User: The target is an RNA-binding protein from Alphaproteobacteria, possibly a single domain of it.

Target sequence: MRMCGVTRERYPQGALLRFVKGPDGVLVEDVSGRLPGHGVYVVPTVDDIGRLLKKNASAADLETVIRRCGVALSRRFLEGLGLARRAGVIRRGLRELEGLLDAGERPFLIVATDVAANTRQKLEGLLHRYRVDGWVEMLDSETLGAACGWSQTVILAVNDPGLVQRLKSDAARWRMFHHPEQGMPVGS

Starting binder sequence: MVRYSELNDAERADLAQILRFFGIQYAEYAGEGDDEQAEITARRAVRSLEAFERRVERRLRSE

Predicted complex (target, then binder):
């Protein structure tokens, strides 16, 4: 659990975005947690990031920081998909998904934002039959496919516990950044 | 010019942090092909190292 430097509420650390003040006093986003120094953490919405920069008197341009955060959050998630592909723990499409569900597995599901209505309906029916609660909807099919070295891909299923934990955390931050009205789970 | 042997432990840690911070940030932007941010990062690194050297020189003169 970590305290958000703006809201002062506590969240799972994977739900927050780390910023590090550089040696020159400029706050820099640190999505991967690699930058050395004292980290400050924030709920990854545009509003909260802006408040953090102002509270810390950073000279960083907000528009530039927001653009970089968006790129970095997407890249972090896509890197996780690439790792899953290289590890052989990712499947694509309804047929492969049904095979996993029928074998008793419950994978982490990612669905492209441009999924066609008929494919969405088939997916919903499949998940209802196997009592699966839902999926994460993010990024378009071209972007998701490319991360795996594939063409356009609308449905991905990942079944490695370690990579799923990372992917869920990264997806949650991405969703808070792009769709803050949907909220973020608060740990208690 | 300040020799590495003249740095105290805290200054050696500061130097390492400067190099690591900007090295990581630069590598990320360069890997993205973001030439503008890569160049800005490099300039920030140079200015930070110059400021570091000036701080060490002031300490050495006060000792």

Where does this 63-residue minibinder sit?

Expert: Two of its helices face a site made of the target's strand residues V20, G22, V26, V28 and E29, loop residues P23, D24, D30, R34, L35 and P36, and helical residues R67, R68 and R75. All structures and binding effects here are computed, not measured.

User: How does F22L/Y29W fare against the starting design?

Expert: It is predicted to fare worse. In the binder's first helix, F22 originally rests on target P23, and Y29 packs against target R68 and hydrogen-bonds to it. Tryptophan lacks tyrosine's hydroxyl, which may matter, but the variant cannot be placed reliably and neither change can be singled out.

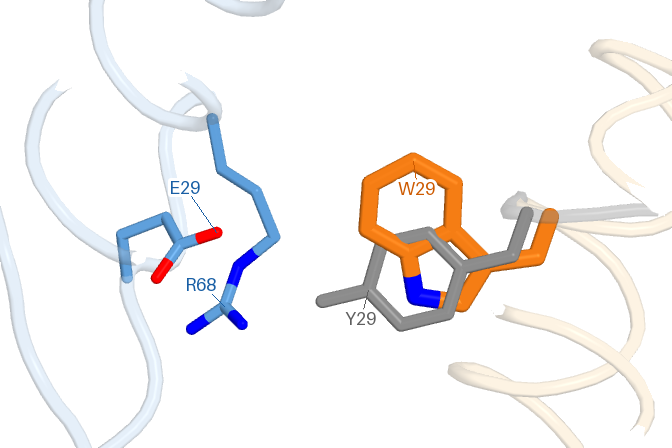
Y29W near target E29 and R68, with the old side chain gray, the new one orange and target residues blue. Each close-up shows one of several predicted models, with close polar atoms joined by dashes; the description keeps to bonds found in a majority of the models.

User: Is binding preserved with F22K/D34Q?

Expert: Yes, predicted binding is essentially preserved. Binder K22 still touches target P23 and adds a salt bridge to D24. In the binder's loop, Q34 trades a salt bridge with target R67 for packing on R68 and V71. Binder E32 also reaches target A72, while binder R44 leaves target V26. Gains and losses may cancel, and the start remains the best design so far.

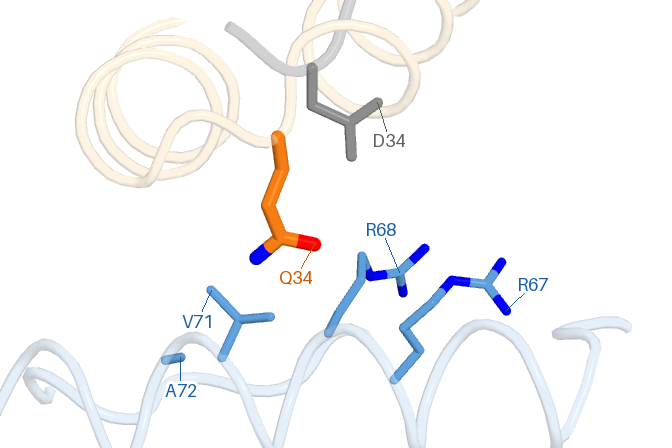
D34Q with target R67, R68, V71 and A72.

User: How does I24F/R44E compare in affinity?

Expert: It falls far short of the start in the predictions, with no dependable pose. Binder I24 normally packs on target R34 and L35, while R44, in the second helix, forms a salt bridge with target D24 and lies on V26. Glutamate could repel that aspartate, though the bulkier phenylalanine may contribute too.

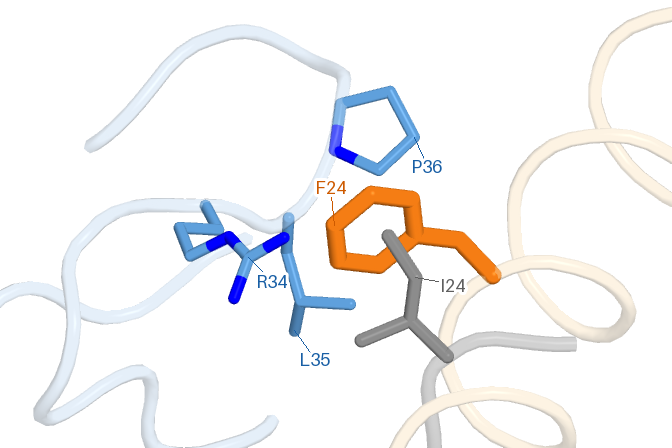
I24F with target R34, L35 and P36.

User: Does R20V/D34I strengthen or weaken binding?

Expert: Neither; predicted binding stays about the same, so the start is retained. Valine at binder position 20 touches target P36 as arginine does. Binder I34 replaces the salt bridge to target R67 with nonpolar contact on V71. Neither original charge seems essential.

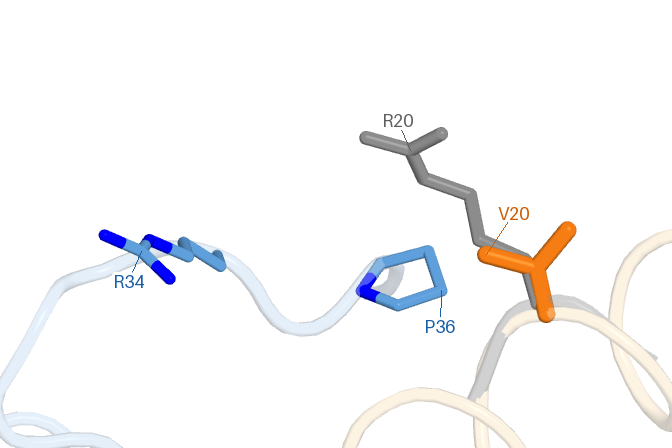
R20V with target R34 and P36.

User: How does E28P/R44W fare?

Expert: Far worse than the start, by prediction, and its placement is uncertain. Binder E28 only grazes target R75, but proline there could distort the first helix. Tryptophan at binder position 44 cannot form the salt bridge with target D24. Either could explain the drop.

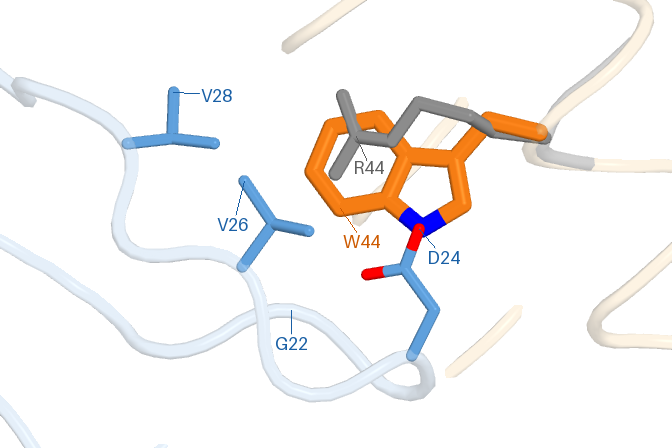
R44W, laid onto the earlier design's pose, with target G22, D24, V26 and V28.

User: Does binding hold up with F21M/Y29P?

Expert: No, it is predicted to fall sharply, and no convincing pose emerges. Binder F21 ordinarily nestles among target V20, K21, G22, P23, V28, L35 and P36, where flexible methionine may replace a flat ring poorly. Proline at binder position 29 removes the side chain that hydrogen-bonds to target R68 and may also bend the helix.

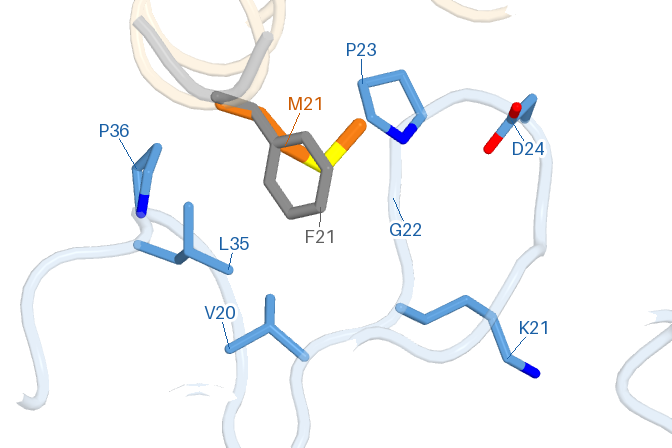
F21M, laid onto the earlier design's pose, with target V20, K21, G22, P23, D24, L35 and P36.

User: How does Q17E/F22W measure up?

Expert: Its predicted affinity falls short of the start. In the first helix, binder Q17 lies against target P36 and binder F22 against target P23. The changes bring a negative charge and a larger ring to these proline contacts, but without a trustworthy pose the cause stays unclear.

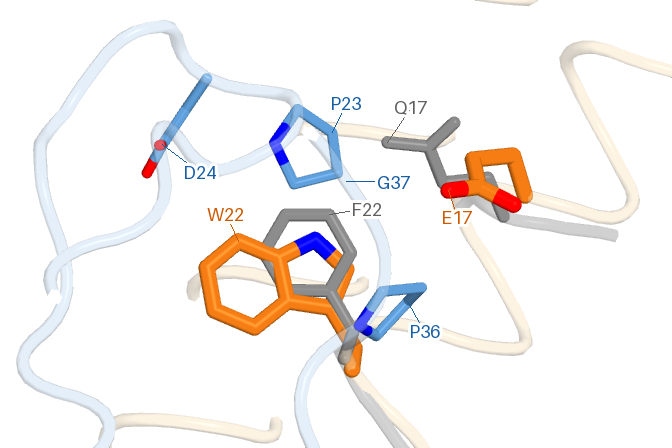
Q17E/F22W with target P23, D24, P36 and G37.

User: Is I18Y/E32G expected to help or hurt?

Expert: Neither; computed binding is about level, and the start stays. Binder Y18 takes over isoleucine's contact with target P23. Binder G32, also in the first helix, loses glutamate's salt bridge and most of its packing with target R75, suggesting that this charge pair is dispensable.

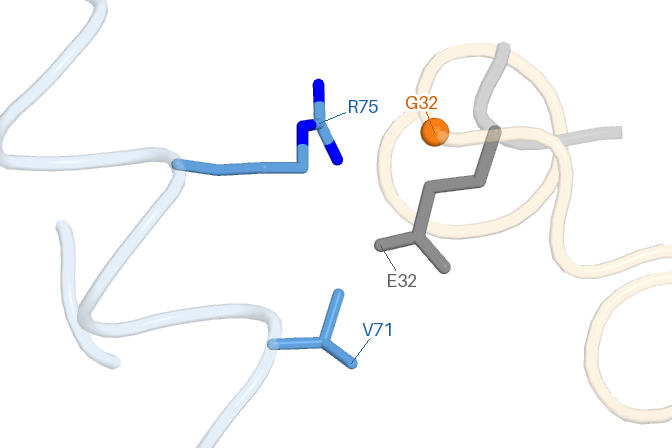
E32G with target V71 and R75.

User: How does R44W/S48K do?

Expert: It is predicted to do far worse, with no reliable placement. Binder position 44 again loses the charge that pairs with target D24. One helical turn along, a long lysine replaces S48, which only brushes target P23 and D24. Lysine evidently offers no rescue, though its own effect is unknown.

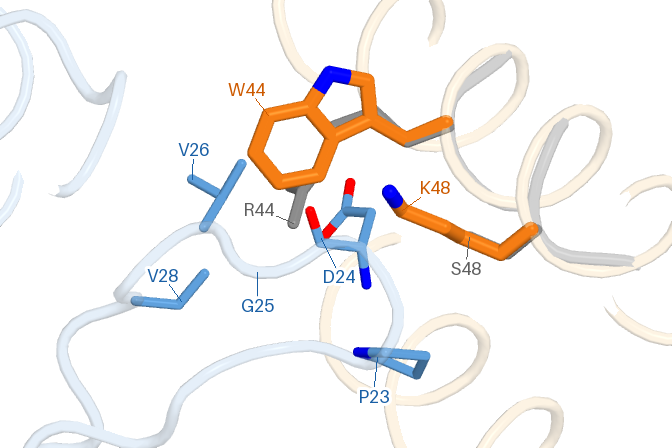
R44W/S48K, laid onto the earlier design's pose, with target P23, D24, G25, V26 and V28.

User: Is binding maintained with Q17R/Q37N?

Expert: Yes, it is essentially unchanged in the model, so the start still stands. Binder R17 leaves target P36 and just skims P23. In the second helix, binder N37 keeps glutamine's packing and hydrogen bond with target R68, so a shorter polar side chain appears sufficient.

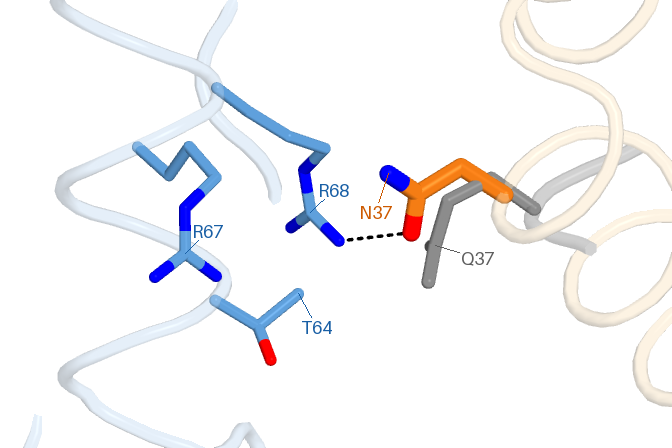
Q37N with target T64, R67 and R68.

User: How does Q25L/E28M compare?

Expert: It outperforms the start in predicted affinity and becomes the best design so far. Binder L25 keeps glutamine's contact with target V28 and adds L35. Binder position 28, formerly just within reach of target R75, now lays methionine on L35, and binder I24 gains target P36. Two nonpolar side chains on the first helix probably cover this hydrophobic patch better, though their shares cannot be separated.

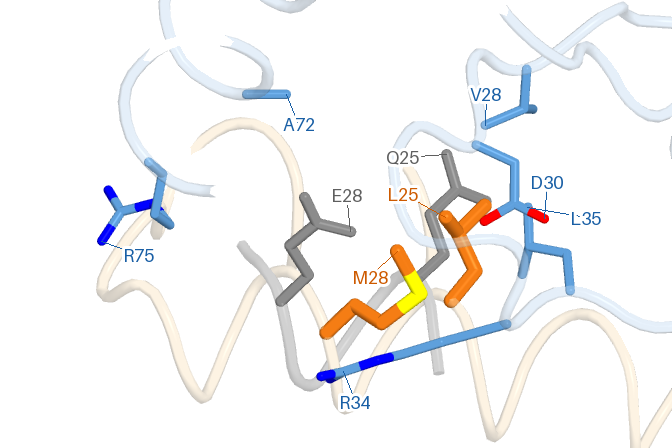
Q25L/E28M with target V28, D30, R34, L35, A72 and R75.

User: Does adding E32A/Q37S strengthen or weaken binding?

Expert: It is predicted to strengthen it, and both changes carry forward. Binder A32 has only faint contact with target R75, where glutamate packs. Binder S37 gives up packing on target R68 but retains the hydrogen bond, and binder Y29 gains one to target E29. The smaller side chains may let the helices settle more favorably, and alanine suits a helix well.

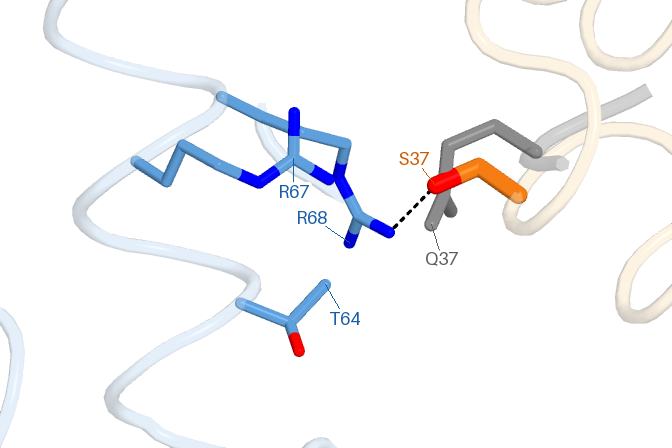
Q37S with target T64, R67 and R68.

User: How does M28F/G31W fare against that design?

Expert: It is predicted to fare far worse. Binder M28 lies on target R34 and L35, whereas phenylalanine contacts A72 instead. Binder W31 packs on target R75, which glycine hardly reaches, but binder S37 loses its hydrogen bond to target R68. The new contacts apparently fail to repay the lost ones.

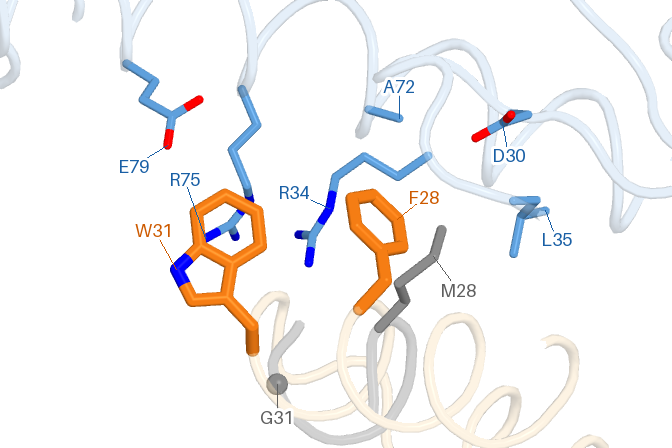
M28F/G31W with target D30, R34, L35, A72, R75 and E79.

User: Is binding preserved with F22M/M28F?

Expert: No, predicted binding is greatly reduced. Binder M22 retains phenylalanine's contact with target P23, but binder F28 again abandons target R34 and L35, this time for R75. That repeated loss suggests the rigid ring fits less well than methionine, although neither design tests it alone.

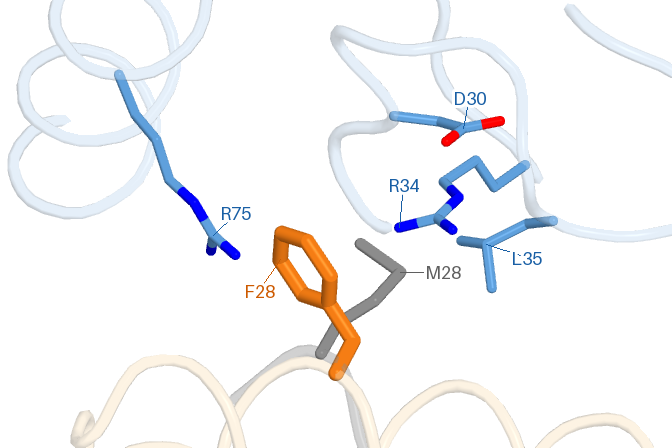
M28F with target D30, R34, L35 and R75.

User: Where does L25E/R44V stand against the best design so far?

Expert: Far below it in computed affinity. Binder E25 keeps target V28 but loses L35, and brings a charge to a nonpolar surface. Binder V44 touches target D24 but loses the salt bridge and the contact with V26. Every replacement of this arginine accompanies a large predicted drop, though always alongside another change.

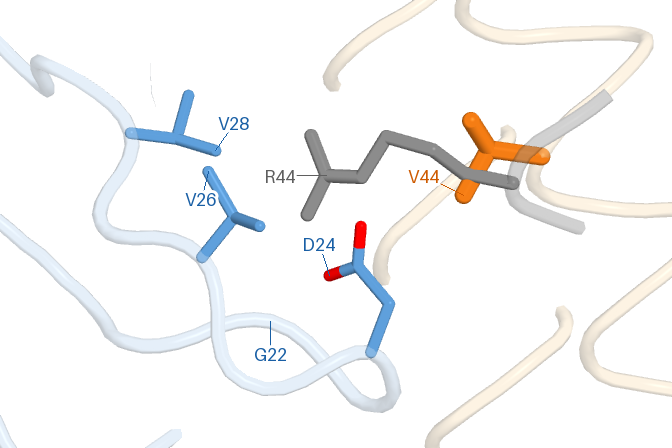
R44V with target G22, D24, V26 and V28.

User: Does I40E/S48T raise or lower affinity?

Expert: It is predicted to raise it, making this the best design so far. In the second helix, binder I40 has no consistent target contact, while glutamate forms a salt bridge with target R68. Binder T48 packs on target P23, where serine only grazes D24, and binder S37 adds a hydrogen bond to target R67. Both the charge pairing and threonine's extra methyl plausibly help.

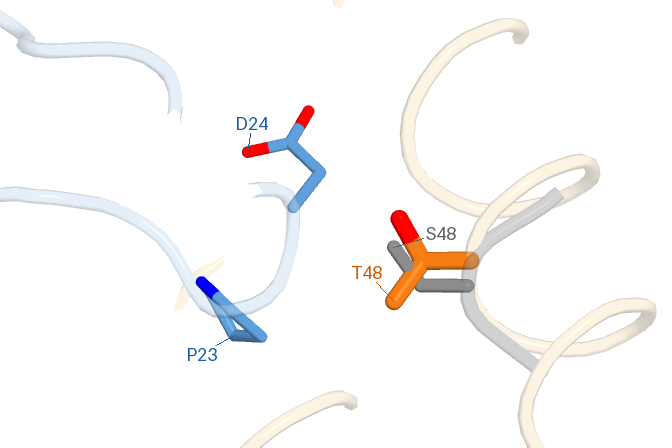
S48T with target P23 and D24.

User: How does F21L/L25M fare?

Expert: Far worse, according to the prediction. Binder L21 keeps target P23, L35 and P36 but loses phenylalanine's reach to V20, G22 and V28. Binder M25 matches leucine's contacts with target V28 and L35, yet binder M28 slips off target R34 and L35. The smaller side chain at position 21 probably underfills its site, though the changes are not separated.

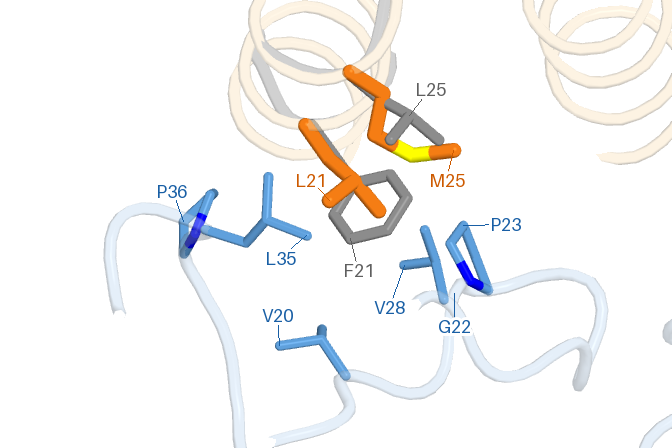
F21L/L25M with target V20, G22, P23, V28, L35 and P36.

User: Which design is best overall?

Expert: The one carrying Q25L/E28M/E32A/Q37S/I40E/S48T. It is predicted to bind far better than the start, with a confidently modelled interface.

Final sequence: MVRYSELNDAERADLAQILRFFGILYAMYAGAGDDESAEETARRAVRTLEAFERRVERRLRSE

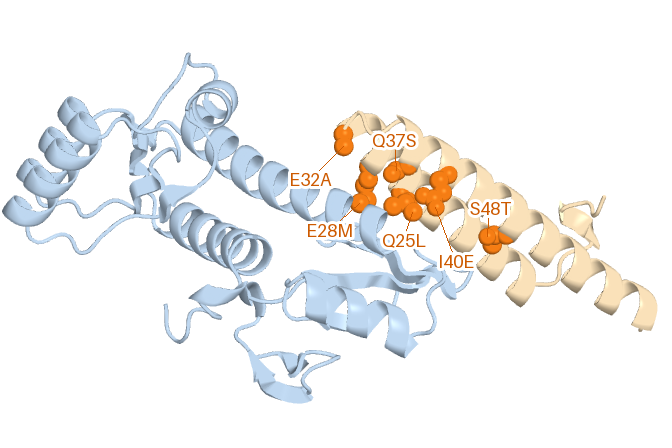
The whole final complex, with the target pale blue, the binder pale orange and side chains that differ from the start as orange spheres.

User: What does this target want from a binder?

Expert: The predictions favor a nonpolar core centered on binder F21, whose ring spans target V20, G22, P23, V28, L35 and P36. Binder I24, L25 and flexible M28 extend that cover around target L35, while binder I18, F22 and T48 surround target P23.

Around the core, they favor matched polar groups: binder R44 for target D24, binder E40 for target R68, binder Y29 for target E29 and R68, and a small S37 for target R67 and R68. Binder positions 20, 32 and 34 seem able to do without their starting charges.

They disfavor designs that replace binder F21 or R44, put phenylalanine at 28 or glutamate at 25, or introduce proline into the first helix. Because every design combines two changes, these preferences for single positions remain inferences.